Biochemist: Our target is subunit B of aspartyl/glutamyl-tRNA(Asn/Gln) amidotransferase, from ecological metagenomes, and the sequence may cover just one domain. The binder is an antibody Fv.

The target sequence: MWSTGKDAEAIVKEKGMVQISDASEITGIIDKVIADNPQSVADFKAGKEKAIGFLVGQIMKQTKGRANPEMVNKLLRERL

The starting heavy and light chains: VH: EVQLVQSGAEVKKPGASVKVSCKASGYTFTWYILYWVRQAPGQGLEWIGEILAGDGDTNFNEKFKSRATLTVDTSTSTAYLELSSLRSEDTAVYYCARYNEDDYWGQGTLVTVSS VL: DIQMTQSPSSLSASVGDRVTITCKASQNVFKYVAWFQQKPGKAPKGLIRSASSLQSGVPSRFSGSGSGTDFTLTISSLQPEDFATYYCQQDYSDPWTFGQGTKVEIK

This is the structural model for those sequences.
Amino acid sequence: MWSTGKDAEAIVKEKGMVQISDASEITGIIDKVIADNPQSVADFKAGKEKAIGFLVGQIMKQTKGRANPEMVNKLLRERL
Amino acid sequence: EVQLVQSGAEVKKPGASVKVSCKASGYTFTWYILYWVRQAPGQGLEWIGEILAGDGDTNFNEKFKSRATLTVDTSTSTAYLELSSLRSEDTAVYYCARYNEDDYWGQGTLVTVSS
Amino acid sequence: DIQMTQSPSSLSASVGDRVTITCKASQNVFKYVAWFQQKPGKAPKGLIRSASSLQSGVPSRFSGSGSGTDFTLTISSLQPEDFATYYCQQDYSDPWTFGQGTKVEIK
């Protein structure tokens, strides 16, 4: 949900580039990556499992390595 | 299991450069920051800098920025620290570590700088 | 740079003692403090991140607390393997900085 109105870069700057380990803190970033990468989402939904790795990578790039990748992967799978 | 294995000890003369490797295994290398820390004999810990393995973005302690280079080779899952213009004060054990909720450390690489 | 100051610099304790180490940041770091343990000749080992989040495999006798500028590592019942040097670290702002260390020794 985009209810906070914040993008990934703003959330990282607001948190001072610290570890993001709370699911609520990264949900907006995940939703933005899903919205911005419709082909990878379509590929994953079509059964191309490797497409999830690309989406995780995009979230890790936007959070500058501060997000927990295992949590990101779990949340991505829940939202797709 | 997550492992970070560093290259062996180095002895250097003042003015030389050293390149320390850190080979990672047991996780998706490109998803994580690796950071480098050094410890002079009998001293505390000093952060050198970090690199996001996925895109090569770096941040440095300003103290080292002019002499330190951090790189990665994603095909071998290996991170590198290069430190140039060495002086005796650079004698230390150099560690790589993976940043996240759990920290994993390499075994350390002793670099000795002596005339 | 954010300075991290540990107290005490060293302490002597017996097995079974409750040990408290403090760390003060020179400015607000919110909850973004980690604690590391280091034994002679070994790499540091992560104990805690985000002030109170225990890292995997760390015994529950270790706990952390604090926010803002004042942080505490507590060992509820000191064990023989806990004699080591302990470091706090802030990861709120680059450069990341460590405290000077606290050596916990056998009394």

What is the site like?

Structural biologist: On the target, it includes a helical stretch from Gly53 to Lys61, a loop from Lys64 to Asn68, and Met17, Asp22 and Pro69. Numbering runs sequentially along each chain, without an antibody scheme. All the structures and binding outcomes we discuss are computed predictions, not measurements.

Biochemist: We begin with heavy Asn100→Phe, in CDR-H3. What does the asparagine touch, and what happens?

Structural biologist: The starting design has no reliable placement on the target, so its contacts are unknown. Predicted binding is reduced. The variant cannot be placed either, leaving no structural explanation, and the start remains the running best.

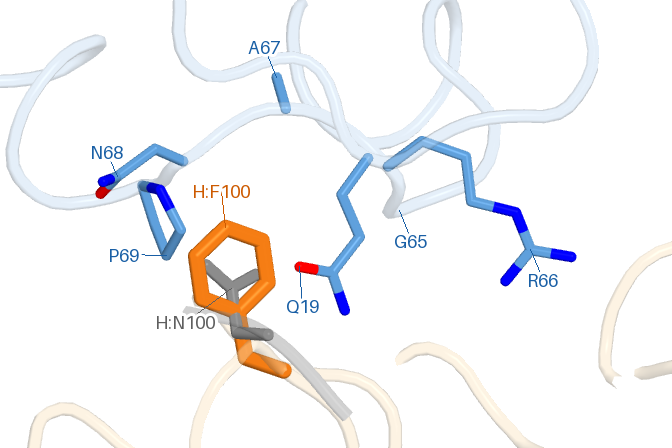
Heavy Asn100→Phe, with the old side chain gray, the new one orange, and target Gln19 and Gly65 through Pro69 blue. Dashes in these pictures mark polar contacts in a single prediction; the description keeps to bonds found in a majority of the models.

Biochemist: What about heavy Leu52→Gly, in CDR-H2?

Structural biologist: The leucine's partners are likewise unknown. This variant underperforms in silico, so leucine stays. Glycine removes the side chain and loosens the backbone, but with the pose still uncertain I cannot say whether either matters.

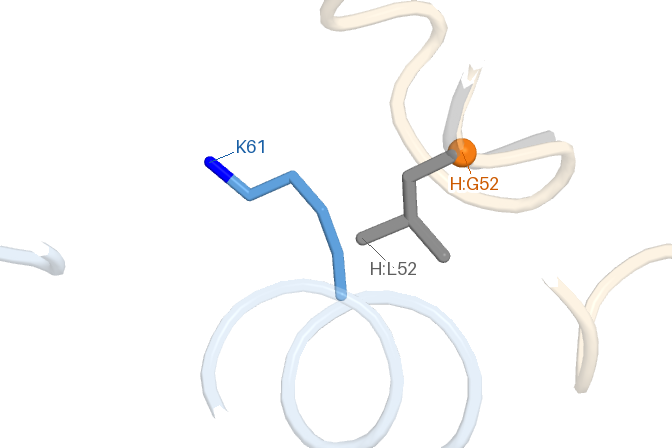
Heavy Leu52→Gly beside target Lys61, with the old binder laid onto the new pose.

Biochemist: And heavy Ile33→Phe + light Tyr92→Asn, in CDR-H1 and CDR-L3?

Structural biologist: Neither old residue has contacts I can trust. The modelled interface improves greatly, and this becomes the running best. There is now a well-defined pose, with heavy Phe33 lying against target Lys61, Lys64 and Gly65, while light Asn92 just grazes target Lys64 and Arg66. A flat ring plausibly suits the lysines' hydrocarbon stems and the exposed backbone at glycine, though this round cannot divide the credit.

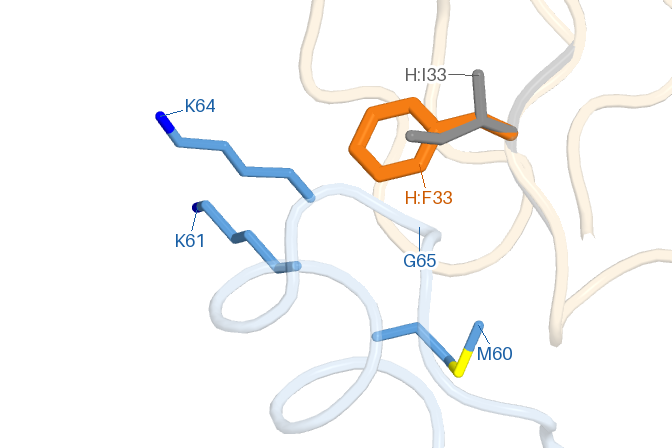
Heavy Ile33→Phe among target Met60, Lys61, Lys64 and Gly65, with the old binder laid onto the new pose.

Biochemist: From there, how does heavy Phe33→Ile + heavy Tyr99→Gln fare?

Structural biologist: Phe33 has the contacts just described, and Tyr99, in CDR-H3, rests on target Gly65 and Arg66. The pair comes out far behind in the prediction and is dropped. Ile33 only brushes target Met60 and Gly65, and Gln99 hardly reaches Gly65. Removing both rings probably leaves the target loop poorly covered.

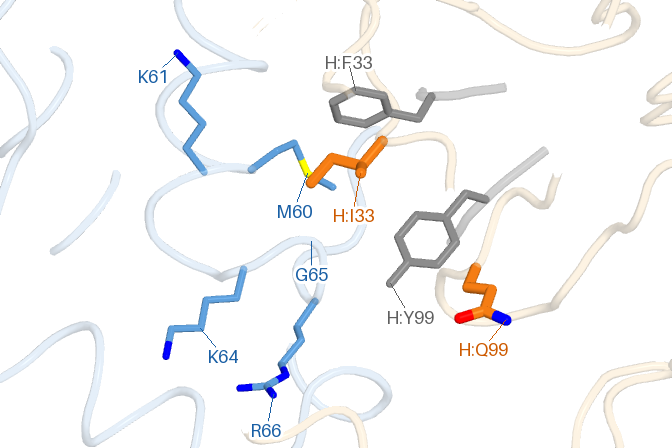
Heavy Phe33→Ile + heavy Tyr99→Gln, with target Met60, Lys61, Lys64, Gly65 and Arg66.

Biochemist: What does heavy Asp57→Leu do in CDR-H2?

Structural biologist: The aspartate sits against target Lys61 and forms a salt bridge with it. The change is predicted to be harmful, so aspartate is retained. Leucine still contacts the lysine but cannot pair with its positive charge, which is the likely cost.

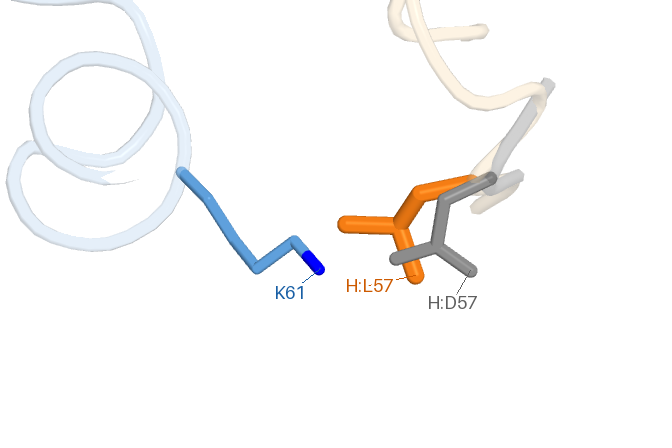
Heavy Asp57→Leu beside target Lys61, with the old binder laid onto the new pose.

Biochemist: What happens with heavy Phe33→Thr + light Lys31→Met?

Structural biologist: Heavy Phe33 covers target Lys61, Lys64 and Gly65, whereas light Lys31, in CDR-L1, only skims target Gln19. Predicted binding is sharply reduced, and neither change is kept. The variant has no dependable pose, so I cannot describe new contacts. I suspect threonine is too small to stand in for the ring, but the methionine could contribute too.

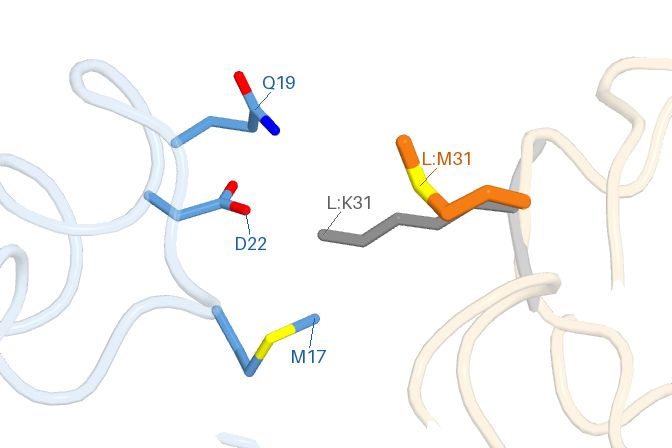
Light Lys31→Met near target Met17, Gln19 and Asp22, with the variant laid onto the earlier design's pose.

Biochemist: How about light Tyr32→Gly, in CDR-L1?

Structural biologist: That tyrosine leans on target Arg66. The modelled interface deteriorates, and the change is discarded. Gly32 makes a backbone-to-backbone hydrogen bond with target Gly16, which light Phe30 now touches too. These gains apparently do not replace a ring against the arginine.

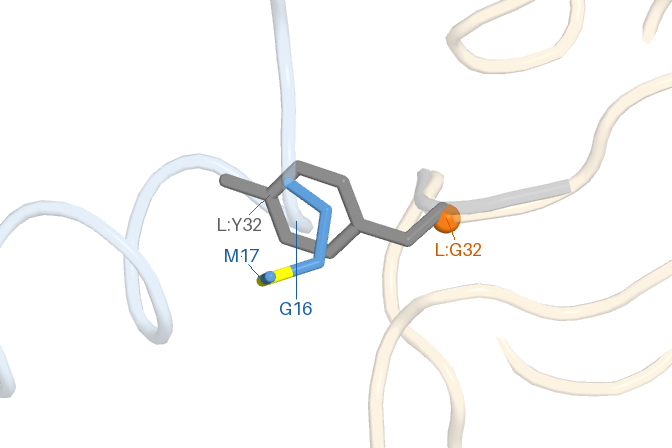
Light Tyr32→Gly near target Gly16 and Met17, with the old binder laid onto the new pose.

Biochemist: Take heavy Tyr99→Thr + heavy Glu101→Asp, both in CDR-H3. What follows?

Structural biologist: Beforehand, Tyr99 lies on target Gly65 and Arg66, and Glu101 hydrogen-bonds to target Asn68. The variant underperforms badly in silico, so the running best stands. Asp101 preserves the hydrogen bond, and heavy Phe33 picks up target Met60, but Thr99 has only a glancing contact with Gly65. That points to the missing tyrosine as the likelier cause, without isolating it.

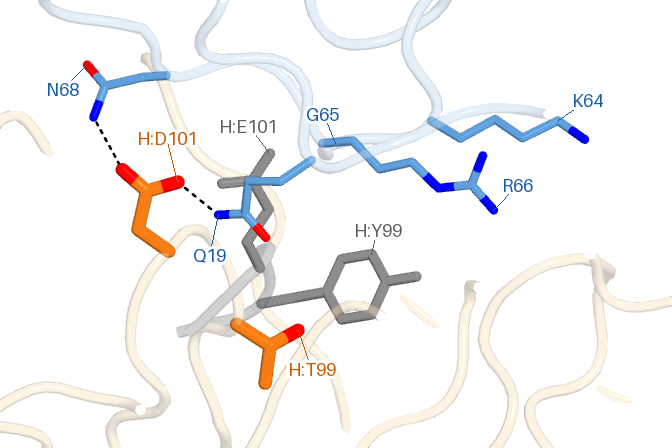
Heavy Tyr99→Thr + heavy Glu101→Asp, with target Gln19, Lys64, Gly65, Arg66 and Asn68.

Biochemist: And light Asp94→Asn, in CDR-L3?

Structural biologist: The aspartate has no consistent partner on the target. The change is predicted to be helpful and joins the running best. Asparagine has no consistent partner either, and the salt bridge from heavy Asp57 to target Lys61 disappears in this model, so the contacts do not explain the gain.

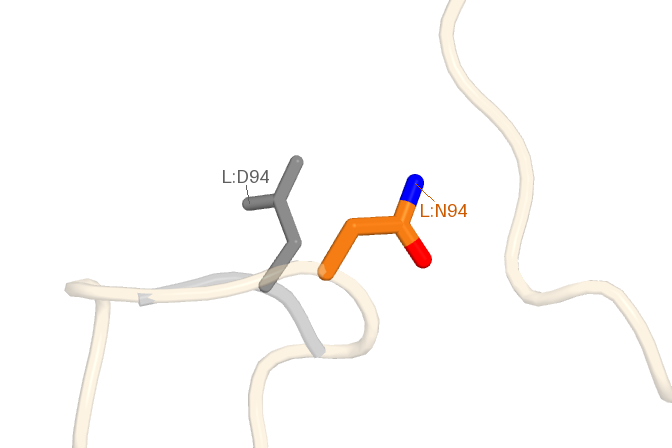
Light Asp94→Asn, with no target residue close enough to be drawn.

Biochemist: On that background, what does heavy Tyr99→Asp do?

Structural biologist: The tyrosine is still seated on target Gly65 and Arg66. The modelled interface deteriorates severely, and tyrosine stays. Aspartate makes no lasting contact with the target, and the binder moves. An acid might seem a natural match for arginine, but this one is probably too short to fill the space the ring occupies.

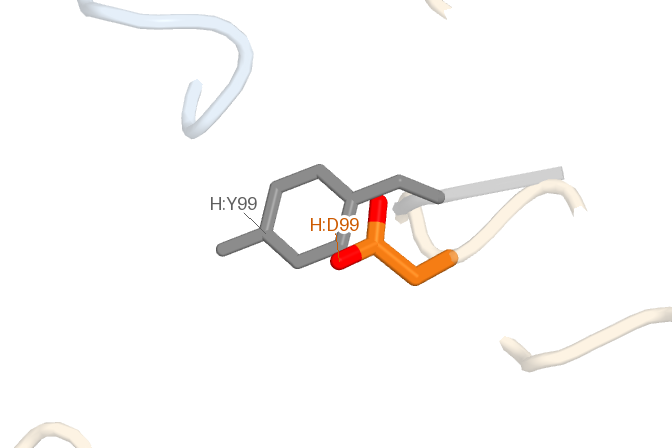
Heavy Tyr99→Asp, with the old binder laid onto the new pose and no target residue near enough to be drawn.

Biochemist: How does heavy Leu52→Phe compare?

Structural biologist: In the running best, Leu52 touches target Lys61. Phenylalanine comes out ahead in the prediction and is carried forward. It keeps Lys61 and also reaches target Gly57. Heavy Trp31 gives up target Asn73 but settles on target Gly53, hydrogen-bonding to its backbone, and heavy Asp55 now meets Lys61. Glycines leave a shallow patch on a helix, and the larger ring seems to help the binder fit against it.

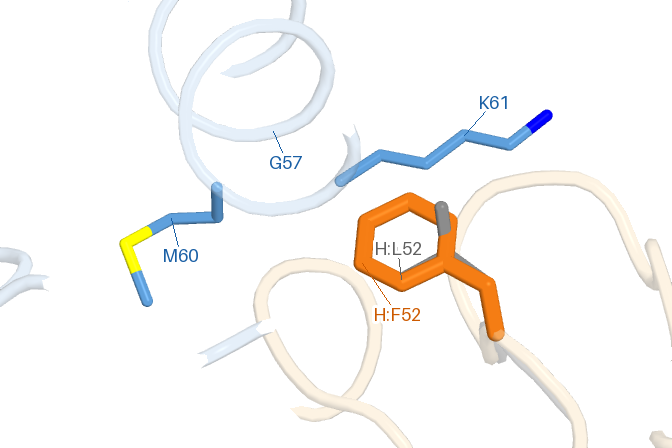
Heavy Leu52→Phe near target Gly57, Met60 and Lys61, with the old binder laid onto the new pose.

Biochemist: What about heavy Tyr99→Glu?

Structural biologist: Tyr99 now hydrogen-bonds to target Arg66, besides resting on it and on Gly65. Predicted binding is greatly reduced, so the change is rejected. Glutamate scarcely meets Gly65. Light Asp91 gains a salt bridge with target Arg66, while light Lys31 loses one with target Asp22. Even the longer acid appears unable to replace the ring's broad surface.

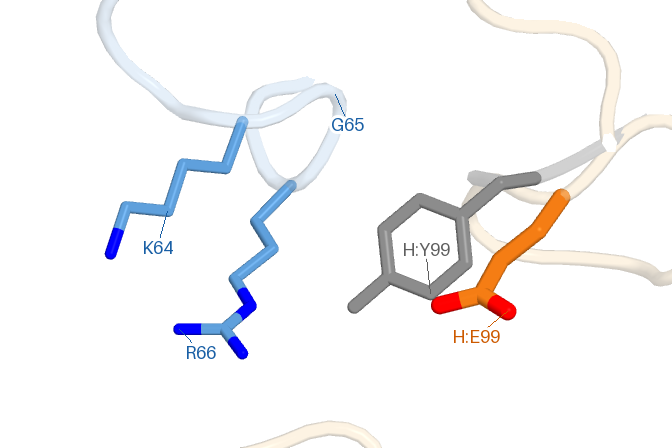
Heavy Tyr99→Glu beside target Lys64, Gly65 and Arg66.

Biochemist: And heavy Tyr99→Met?

Structural biologist: The tyrosine starts with the same packing and hydrogen bond. Methionine falls far behind in the prediction and is not kept. It only grazes target Gly65, and the binder changes position. Hydrophobic character alone seems insufficient here. The ring's shape, its hydroxyl or both probably matter.

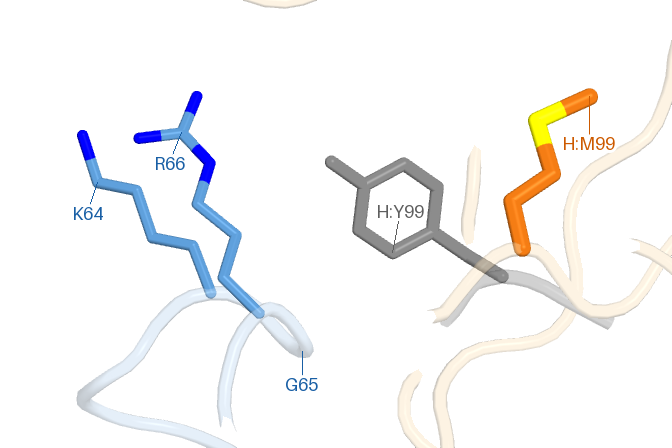
Heavy Tyr99→Met beside target Lys64, Gly65 and Arg66.

Biochemist: What comes of heavy Trp31→Leu + heavy Asn100→Met?

Structural biologist: Trp31, in CDR-H1, spans target Gly53, Val56 and Pro69 and hydrogen-bonds to the Gly53 backbone. Asn100 hydrogen-bonds to the backbone of target Gly65 and Ala67. The pair is predicted to be very harmful, so both old residues remain. The binder can no longer be placed reliably. Neither new side chain can donate a hydrogen bond, and leucine is much smaller than tryptophan, so either change could be responsible.

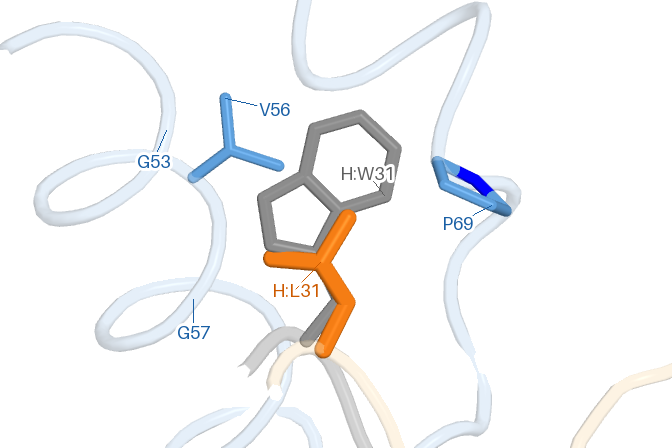
Heavy Trp31→Leu among target Gly53, Val56, Gly57 and Pro69.

Biochemist: How does heavy Asn100→Gln fare by itself?

Structural biologist: The asparagine holds the target backbone at Gly65 and Ala67. Glutamine underperforms by a wide margin in silico and is dropped. It keeps the bond to Ala67 but not to Gly65, the binder shifts, and light Lys31 loses its salt bridge with target Asp22. The amide is the same, so the extra methylene probably spoils its placement against the loop.

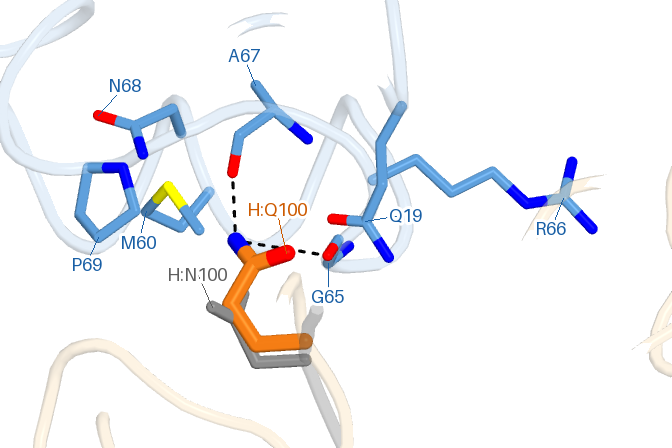
Heavy Asn100→Gln, with target Gln19, Met60 and Gly65 through Pro69.

Biochemist: What about heavy Tyr32→His + heavy Phe52→Tyr?

Structural biologist: Heavy Tyr32, in CDR-H1, sits on target Pro69, and Phe52 on target Gly57 and Lys61. Predicted binding is reduced, leaving the running best as it is. His32 still touches Pro69. Tyr52 keeps Lys61 but trades packing on Gly57 for a hydrogen bond to its backbone, and light Asp91 gains a salt bridge with target Arg66. More polar rings may suit these surfaces less well, though I cannot separate the two changes.

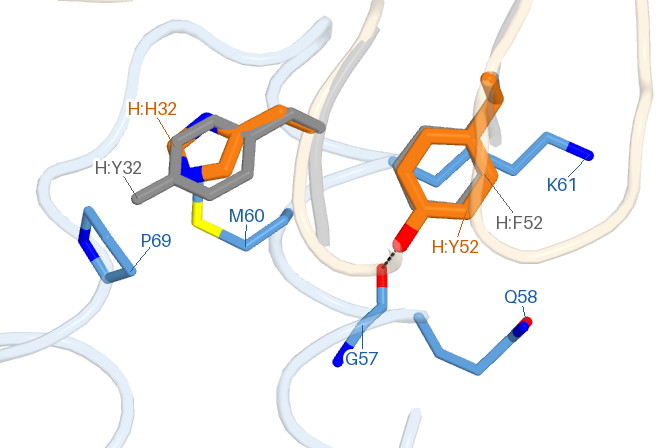
Heavy Tyr32→His + heavy Phe52→Tyr, with target Gly57, Gln58, Met60, Lys61 and Pro69.

Biochemist: And light Tyr32→Ser + light Asn92→Tyr?

Structural biologist: Light Tyr32 lies against target Arg66, which Asn92 only brushes. The modelled interface deteriorates greatly, and the pair is discarded. Ser32 hydrogen-bonds to the backbone of target Gly16, and Tyr92 skims target Gly16 and Met17. The binder moves, bringing heavy Glu101 onto target Gln19, light Ser50 onto target Val18, and light Asp91 into a salt bridge with Arg66. Meanwhile heavy Tyr99 leaves target Gly65, and light Lys31 loses its bridge to target Asp22. The new contacts apparently do not make up for the disturbed fit on the loop.

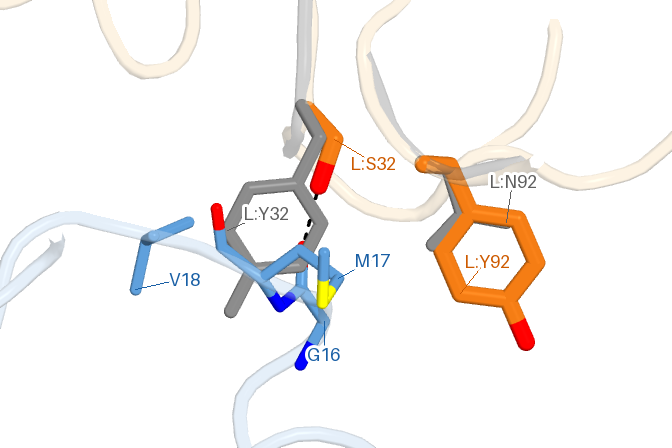
Light Tyr32→Ser + light Asn92→Tyr near target Gly16, Met17 and Val18, with the old binder laid onto the new pose.

Biochemist: Which design is best overall?

Structural biologist: The one carrying heavy Ile33→Phe + heavy Leu52→Phe + light Tyr92→Asn + light Asp94→Asn. It far outperforms the start in silico, and its interface is predicted with confidence.

Its heavy and light chains: VH: EVQLVQSGAEVKKPGASVKVSCKASGYTFTWYFLYWVRQAPGQGLEWIGEIFAGDGDTNFNEKFKSRATLTVDTSTSTAYLELSSLRSEDTAVYYCARYNEDDYWGQGTLVTVSS VL: DIQMTQSPSSLSASVGDRVTITCKASQNVFKYVAWFQQKPGKAPKGLIRSASSLQSGVPSRFSGSGSGTDFTLTISSLQPEDFATYYCQQDNSNPWTFGQGTKVEIK

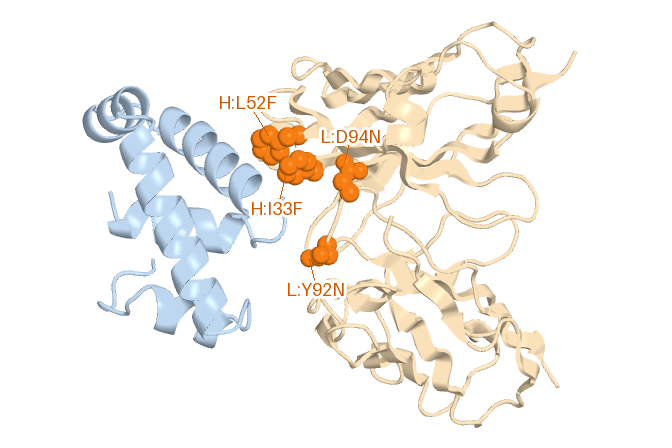
The whole final complex, with the target pale blue, the binder pale orange, and side chains that differ from the start as orange spheres.

Biochemist: So what does this target want from a binder?

Structural biologist: The predictions favor aromatic rings laid over its glycines and long basic side chains. On the helix, heavy Trp31 covers target Gly53 and Val56, and heavy Phe52 covers target Gly57 and Lys61. Heavy Phe33 reaches from that lysine to target Lys64 and Gly65, heavy Tyr99 and light Tyr32 both meet target Arg66, and heavy Tyr32 shares target Pro69 with Trp31.

They also favor well-placed polar groups around the rings. Heavy Asn100 has the reach to bond with the backbone of target Gly65 and Ala67, heavy Glu101 bonds to target Asn68, and the backbone of light Asp91 bonds to target Arg66. In the final model, heavy Asp55 and Asp57 both pair with target Lys61, and light Lys31 with target Asp22. Asparagine is preferred to aspartate at light 94 for reasons the contacts leave open, while the contribution of light Asn92 is never isolated.

The predictions argue against replacing the rings with small or flexible side chains, particularly at heavy 99, against lengthening heavy Asn100, and against swapping the acid at heavy 57 for a hydrophobic residue. Variants that gain contacts near target Gly16 while giving up packing on Gly65 or Arg66 also come out behind in the prediction.